# Designing a nanobody against a putative quinol monooxygenase

Our target is a putative quinol monooxygenase from Nocardia yamanashiensis: MRATFKQTIGAAAGREIHPRRLDFGEPCAAVAAEHRGGICWEERWFMPIQHIVTIQVAPGRAGDFAAAFEALKAVVEREDGCEQYDLLQNMVSPDTLVILERWAGQDLLDKHMRAEGAEHQSLIDALIALWAPGTTPSVLRFDS

Our starting nanobody, numbered sequentially along the chain: EVQLVESGGGLVQAGGSLRLSCVASGITIEGSYLAWYRQPPGNERDWVATISDLNTEYADSVKGRFTVSRDNAKNTLYLQMNSLEPEDTATYYCWDMDKLIWGQGTLVTVSS

Modelled complex:
């Protein structure tokens, strides 16, 4: 089971902030108020999220995958919050590929993930067609 | 092998209701990150709703009318669709957001 970063932050902080009473022109007046916790709850929305996505491609298809990935990268790099979207290849096992992703915040990553099934569907399906039969991506997540 | 199979689509009058099902195999619905999408005839696929262990989210166009839920005992995801409009006519797909696996789709037609 995985908790979302937002809910984990809220649960760990144990405090309620009344948004309508805060001055939204200031992202957080909490530099002094956060001496006990060290983290303003609004600052957690700006923490980058890294994904390391490992994909097995069908034997000999890494070059085709790289070409299809270029088309996807061209649209994903223009999305709000995309800080990194790179394809790497395992030199020892050339049909093992890795996508390195970094996203500025959870809401922006969520928007990207919804787009994978919608406006980016054909680009994503082109990649799926090339991975090894019966496999699915392996995703590691890091909050930094 | 993960497989998602949708059912429950059909013809319904405007204002009516319909309940879609997505039966999963190869995964346990509990703990999975799943979504409903729809593809209107001749159009791109649109996101409808997402369910995870923590929350549910809805596209603005369906908020208040559609409810996503699951029954862990039946390993089944549901989409309850109320107050249907002709614009809701589409093929509806179940999607695993982590594994990137689609179901086959079920057609919903809403007549005026």
């Amino acid at each position: 089971m995985r908790a979302t970063f937002k809910q984990t932050i809220g649960a760990a902080a144990g405090r309620e902030i009344h948004p309508r009473r805060l001055d939204f022109g200031e992202p957080c007046a909490a530099v002094a108020a956060e001496h006990r916790g060290g983290i303003c709850w609004e600052e957690r929305w700006f923490m980058p999220i890294q994904h390391i996505v490992t994909i097995q491609v069908a034997p000999g298809r890494a070059g085709d995958f790289a070409a299809a990935f270029e088309a996807l990268k061209a649209v994903v790099e223009r999305e709000d919050g995309c800080e990194q979207y790179d394809l790497l290849q395992n030199m020892v096992s050339p049909d093992t590929l890795v996508i390195l992703e970094r996203w500025a915040g959870q809401d922006l990553l969520d928007k990207h993930m919804r787009a994978e099934g919608a406006e980016h569907q054909s680009l994503i399906d082109a990649l799926i067609a090339l991975w090894a039969p019966g496999t699915t991506p392996s995703v590691l997540r890091f909050d930094s | 092998e993960v497989q998602l199979v949708e059912s429950g689509g059909g013809l319904v009058q405007a204002g009516g209701s319909l309940r879609l099902s997505c039966v999963a195999s190869g995964i346990t619905i509990e703990g999975s990150y799943l979504a409903w999408y729809r593809q209107p005839p001749g159009n791109e696929r649109d996101w409808v709703a997402t369910i995870s262990d923590l929350n549910t989210e809805y596209a603005d166009s369906v908020k208040g009318r559609f409810t996503v839920s699951r029954d862990n005992a039946k390993n089944t995801l549901y989409l309850q669709m109320n107050s249907l409009e002709p614009e809701d006519t589409a093929t509806y797909y179940c999607w695993d957001m982590d594994k990137l696996i689609w179901g086959q789709g079920t057609l919903v037609t809403v007549s005026s």

Every structure and binding effect we discuss comes from prediction, not from measurement.

## CDR2 and its neighboring loops

We begin with T56I+E57D in the binder's CDR2, which is predicted to stabilize the complex. Position 56 has no steady target contact with either side chain. D57, like E57, forms a salt bridge with target R114 while sitting near the like-charged target D110. These unchanged contacts do not explain the gain. This variant becomes the baseline, the best design so far, against which we compare.

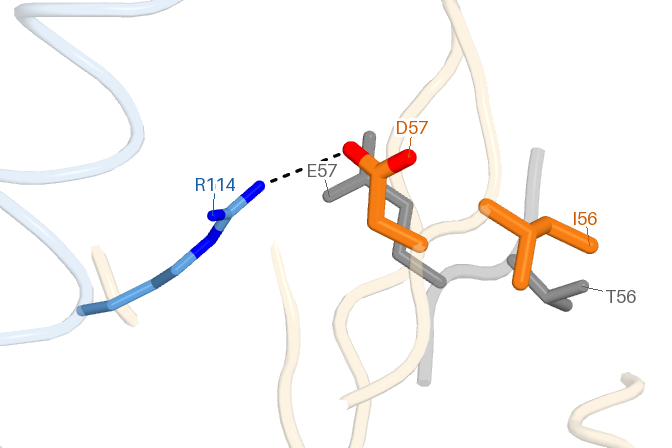
T56I+E57D near target R114, with old side chains in gray, new ones in orange and target residues in blue. Throughout, dashed lines are the polar contacts of just the one model drawn; the text counts only contacts that most of the models share.

L54Y+D98T, spanning CDR2 and CDR3, is predicted to destabilize the complex greatly. L54 only grazes target Q106, whereas Y54 rests against target R141, and T98 settles onto target V139. But the pose shifts. Binder Y33 trades its hydrogen bond to target D110 for one to R141, N55 bonds to D110 instead, and framework Y37 leaves target A118. The rearrangement may cost more than the new contacts repay.

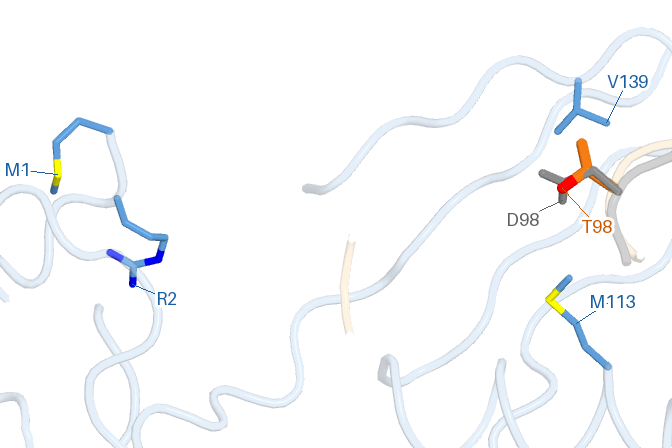
D98T with target M1, R2, M113 and V139.

With S32L+Y33T+D98S, we again see a large predicted destabilization. In CDR1, Y33 hydrogen-bonds to target D110 and lies against target M113. Threonine keeps neither contact, presumably because it is too short. S98 gives up the light touches of D98, position 32 stays out of contact, and the binder shifts.

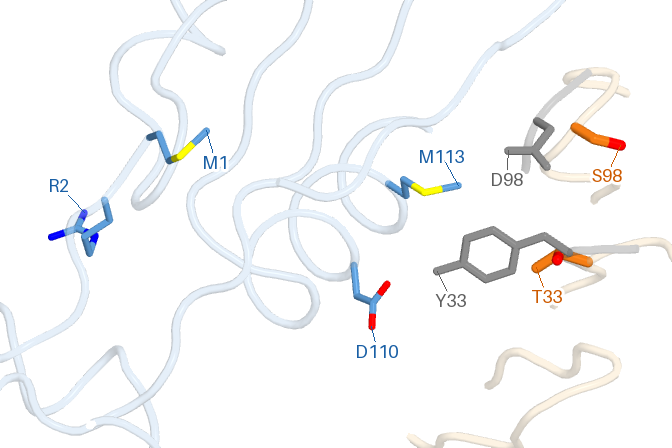
Y33T and D98S with target M1, R2, D110 and M113.

N55T+W95Y+D98W is predicted to destabilize the complex severely. In the baseline, N55 has no steady contact, W95 in CDR3 brushes target G117, and D98 brushes target M113, P137 and V139. The variant cannot be placed with confidence, so we have no new contacts to explain the loss.

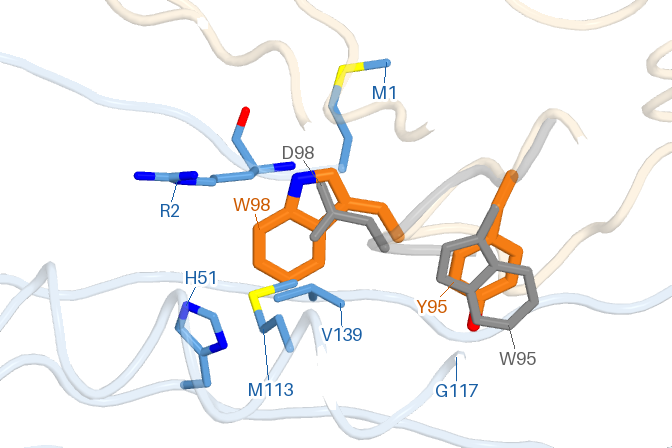
W95Y and D98W laid onto the baseline pose, with target M1, R2, H51, M113, G117 and V139.

For Y33R+D98E+K99N, the prediction is a much less stable complex. R33 makes a salt bridge with target D110, and N99 adds a hydrogen bond to target T136, against which K99 already packs. However, the ring's contact with target M113 is gone, and E98 finds no steady partner. New polar bonds apparently cannot make up for what is lost.

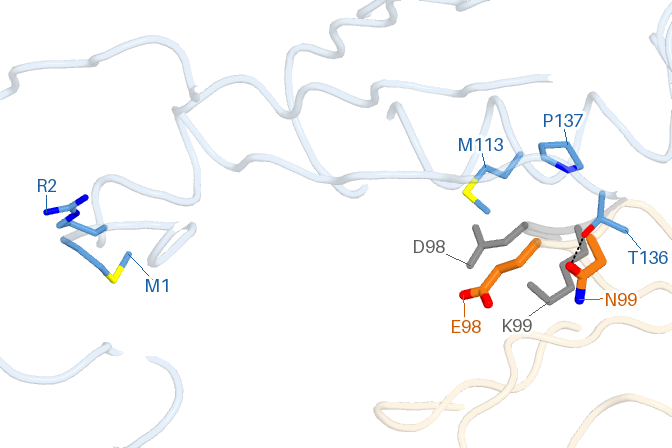
D98E and K99N with target M1, R2, M113, T136 and P137.

L54Y+N55G+D98T is predicted to destabilize the complex. Y54 lies against target Q106 and R141 and hydrogen-bonds to the latter, while T98 meets target V139. The pose moves, and binder Y37 loses its packing against target R114 and A118. The penalty is smaller than for L54Y+D98T, so N55G helps in this setting. Glycine makes no steady contact, but may let the loop bend more easily.

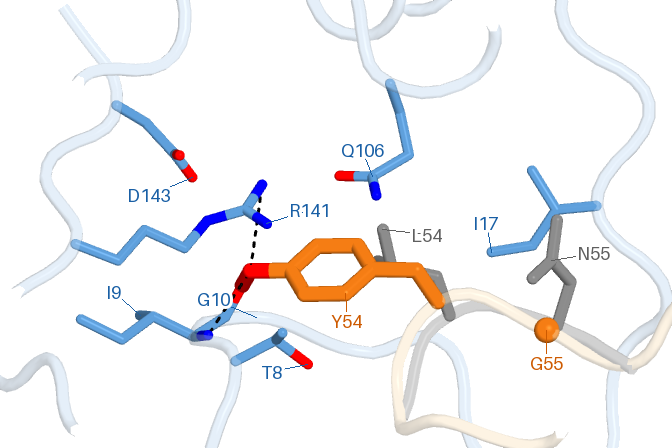
L54Y and N55G, with the old binder laid onto the new pose, near target T8, I9, G10, I17, Q106, R141 and D143.

## CDR3 and the target's helices

Y33V+D98W+K99H brings a large predicted destabilization. In a shifted pose, the bulky W98 reaches target T4, H51 and V139, H99 stays on target T136, and binder L100 picks up target P137. Yet V33 holds neither D110 nor M113 on the target helix. Extra packing elsewhere does not seem to replace the tyrosine.

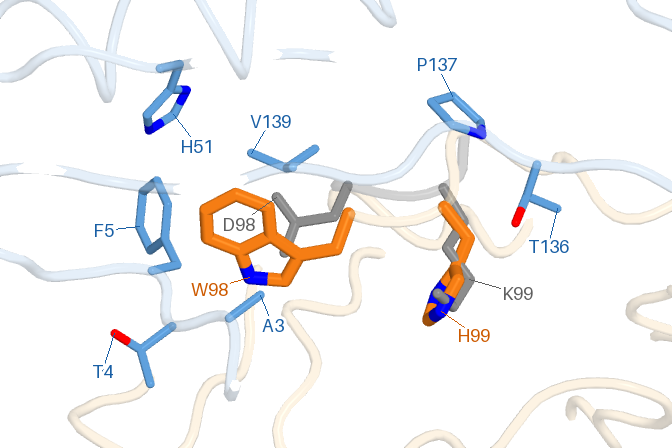
D98W and K99H with target A3, T4, F5, H51, T136, P137 and V139.

M97L+D98Q is also predicted to destabilize the complex sharply. L97 packs against target M113 as M97 does, and Q98 skims target M113 and P137, no longer reaching V139. The pose shifts, perhaps because branched leucine fits differently from flexible methionine, but such similar contacts say little about so large a loss.

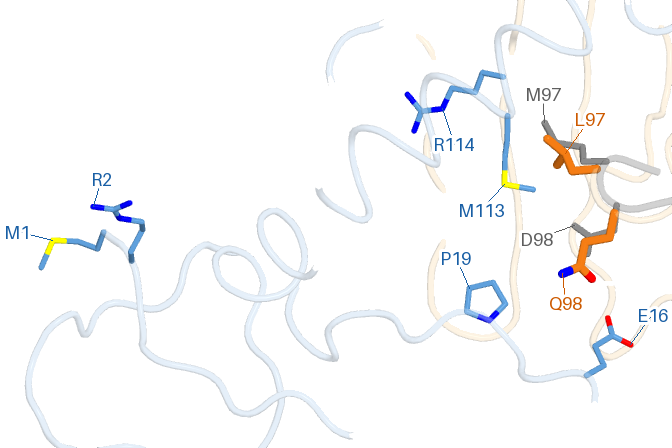
M97L and D98Q with target M1, R2, E16, P19, M113 and R114.

G31H+Y33D+L100W leaves the complex far less stable in the prediction, with no reliable pose. G31 has no steady contact to lose, but the other substitutions replace Y33 and L100, which rests on target I128 and W131. An aspartate at 33 could be repelled by target D110, though we cannot separate the three effects.

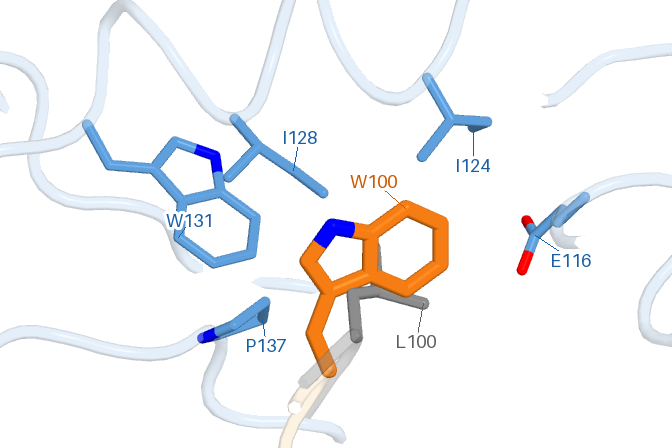
L100W laid onto the baseline pose, with target E116, I124, I128, W131 and P137.

N55G+D98T+L100Y is predicted to stabilize the complex. Y100 keeps leucine's contacts with target I128 and W131, extends to I124, P137 and E116, and hydrogen-bonds to E116. Tyrosine suits such a site, offering a ring to the hydrophobic residues and a hydroxyl to the acid. As the pose adjusts, binder W95 also meets E116. G55 has no steady contact and T98 only light ones, so Y100 is the likeliest contributor, although it is not tested alone. All three substitutions enter the baseline.

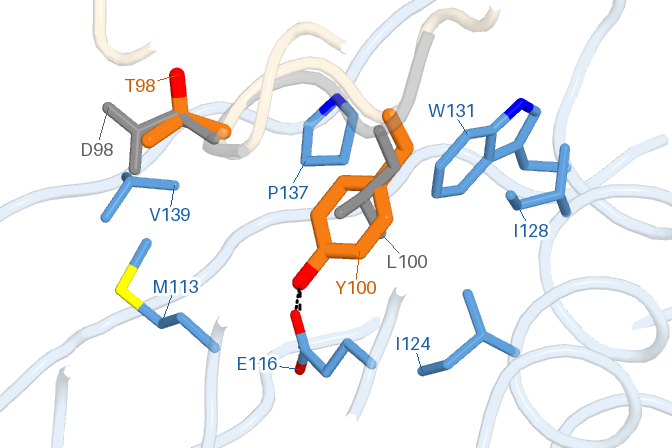
D98T and L100Y with target M113, E116, I124, I128, W131, P137 and V139.

## The edge by target Q106 and R141

G31I+S32D+L54Y yields a predicted stabilization. Positions 31 and 32 remain without steady contacts. L54 has none in this baseline either, but Y54 reaches target Q106 and R141, whose long side chains can lie against a ring. Binder Y33 gains a hydrogen bond to Q106, and D57 is no longer close to the like charge of target D110. Earlier variants with Y54 shifted the pose and fared worse, so its value probably depends on the surrounding residues. We carry all three substitutions forward.

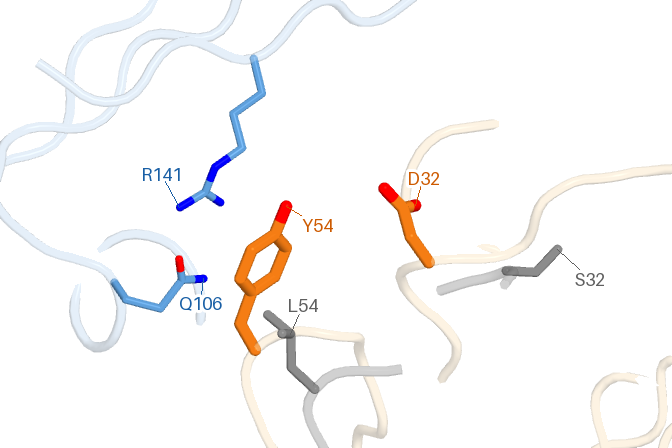
S32D and L54Y with target Q106 and R141.

## The patch around target E116 and W131

T28S+Y100R is predicted to destabilize the complex strongly. Position 28 in CDR1 has no steady contact before or after. R100 forms a salt bridge with target E116 and still touches I128 and W131, but loses I124 and P137 as the pose moves. A complementary charge seems a poor exchange for the ring's broad coverage. The baseline stays.

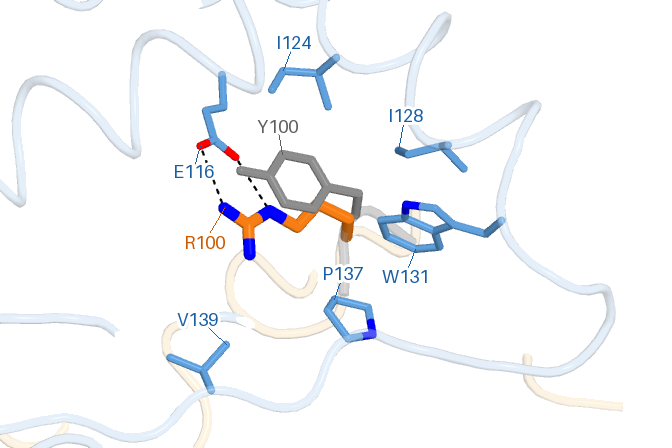
Y100R, with the old binder laid onto the new pose, near target E116, I124, I128, W131, P137 and V139.

A large predicted destabilization also follows W95F+T98S+K99G. W95 packs against target E116 and G117, while the smaller F95 merely brushes G117. G99 loses lysine's contact with target T136, and S98 drifts toward target R2 and K6. In the shifted pose, binder Y100 leaves target P137 and I101 leaves T136. Trimming these side chains together may remove the support that seats CDR3.

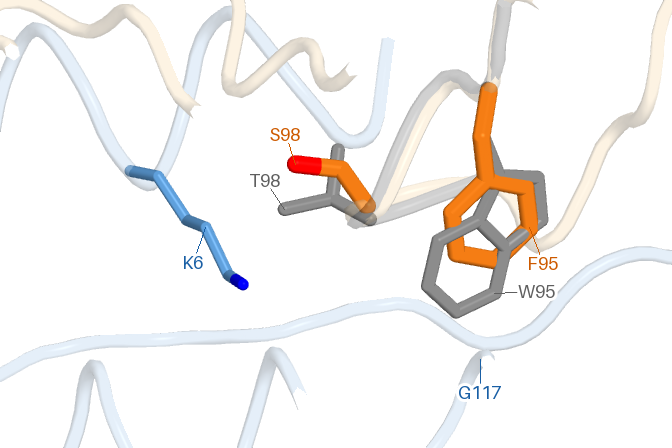
W95F and T98S, with the old binder laid onto the new pose, near target K6 and G117.

Y54D+Y100W is predicted to destabilize the complex heavily. D54 loses the packing against target Q106 and R141. W100 covers the same residues as tyrosine, but without the hydrogen bond to target E116. The binder shifts: W95 moves from target E116 and G117 to I128, framework W102 bonds to target D125, and Y33 loses its bond to Q106. Either substitution could be responsible.

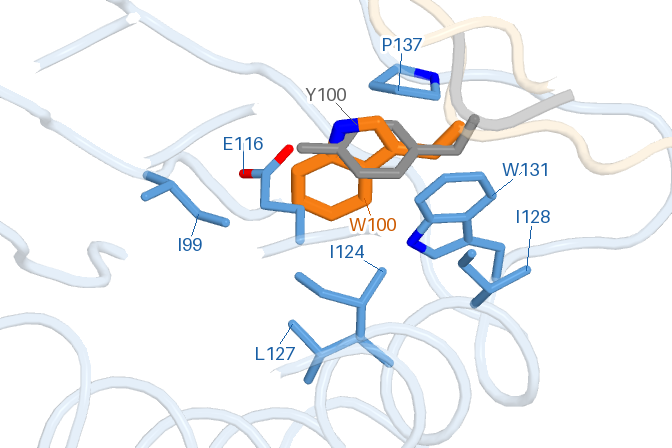
Y100W with target I99, E116, I124, L127, I128, W131 and P137.

With Y33S+T98V+Y100Q, the predicted destabilization is again large. T98 makes only glancing contacts, but Y33 and Y100 both combine packing with hydrogen bonding, around target D110 and E116 respectively. No dependable pose emerges, and losing both rings is a plausible reason.

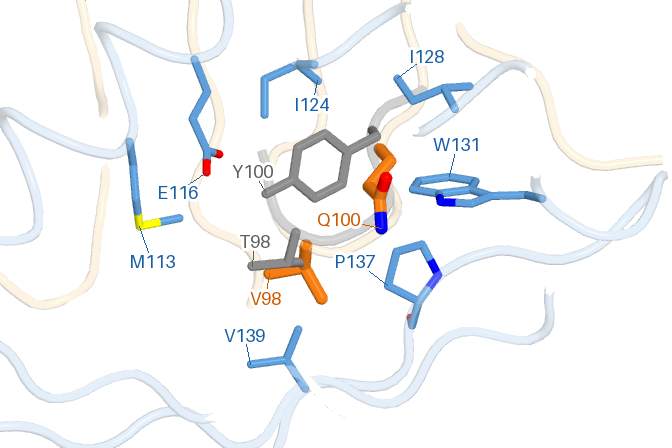
T98V and Y100Q laid onto the baseline pose, with target M113, E116, I124, I128, W131, P137 and V139.

## The whole interface

Our best design carries G31I+S32D+L54Y+N55G+T56I+E57D+D98T+L100Y. It is predicted to form a far more stable complex than the starting nanobody, and its interface is modelled with confidence.

Its sequence is: EVQLVESGGGLVQAGGSLRLSCVASGITIEIDYLAWYRQPPGNERDWVATISDYGIDYADSVKGRFTVSRDNAKNTLYLQMNSLEPEDTATYYCWDMTKYIWGQGTLVTVSS

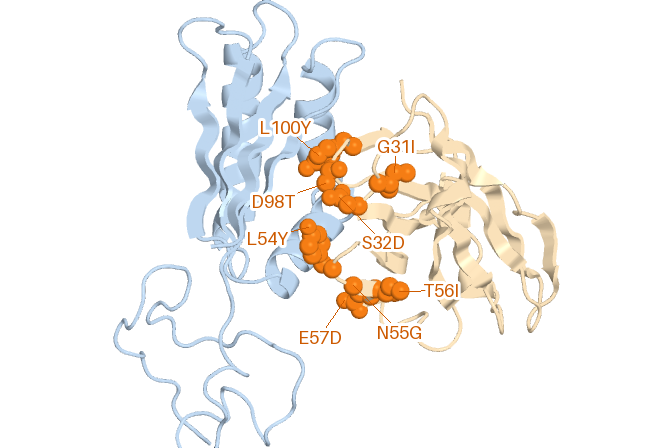
The whole complex, with the target in pale blue, the binder in pale orange and side chains that differ from the start as orange spheres.

So what does this target want? The predictions favor side chains that both pack and hydrogen-bond. Binder Y33 covers target M113 and bonds to Q106 and D110. Binder Y100 fills the patch formed by target I124, I128, W131 and P137 and bonds to E116. In a compatible setting, a tyrosine at binder position 54 adds packing against target Q106 and R141.

Around these, the favored design keeps an acid at 57 for target R114, W95 against target E116 and G117, M97 against target M113 and R114, and K99 and I101 against target T136. The framework takes part too, with Y37 bonding to the backbone of target R114, W47 packing against that residue and W102 lying on target G117.

Because substitutions come in groups, the cautions for single positions are inferences. The predictions argue against small or charged replacements for the tyrosines, even when a salt bridge results, against tryptophan at 100 or 98, and against trimming several CDR3 side chains at once. They favor new contacts that preserve the existing hold on the target's helices.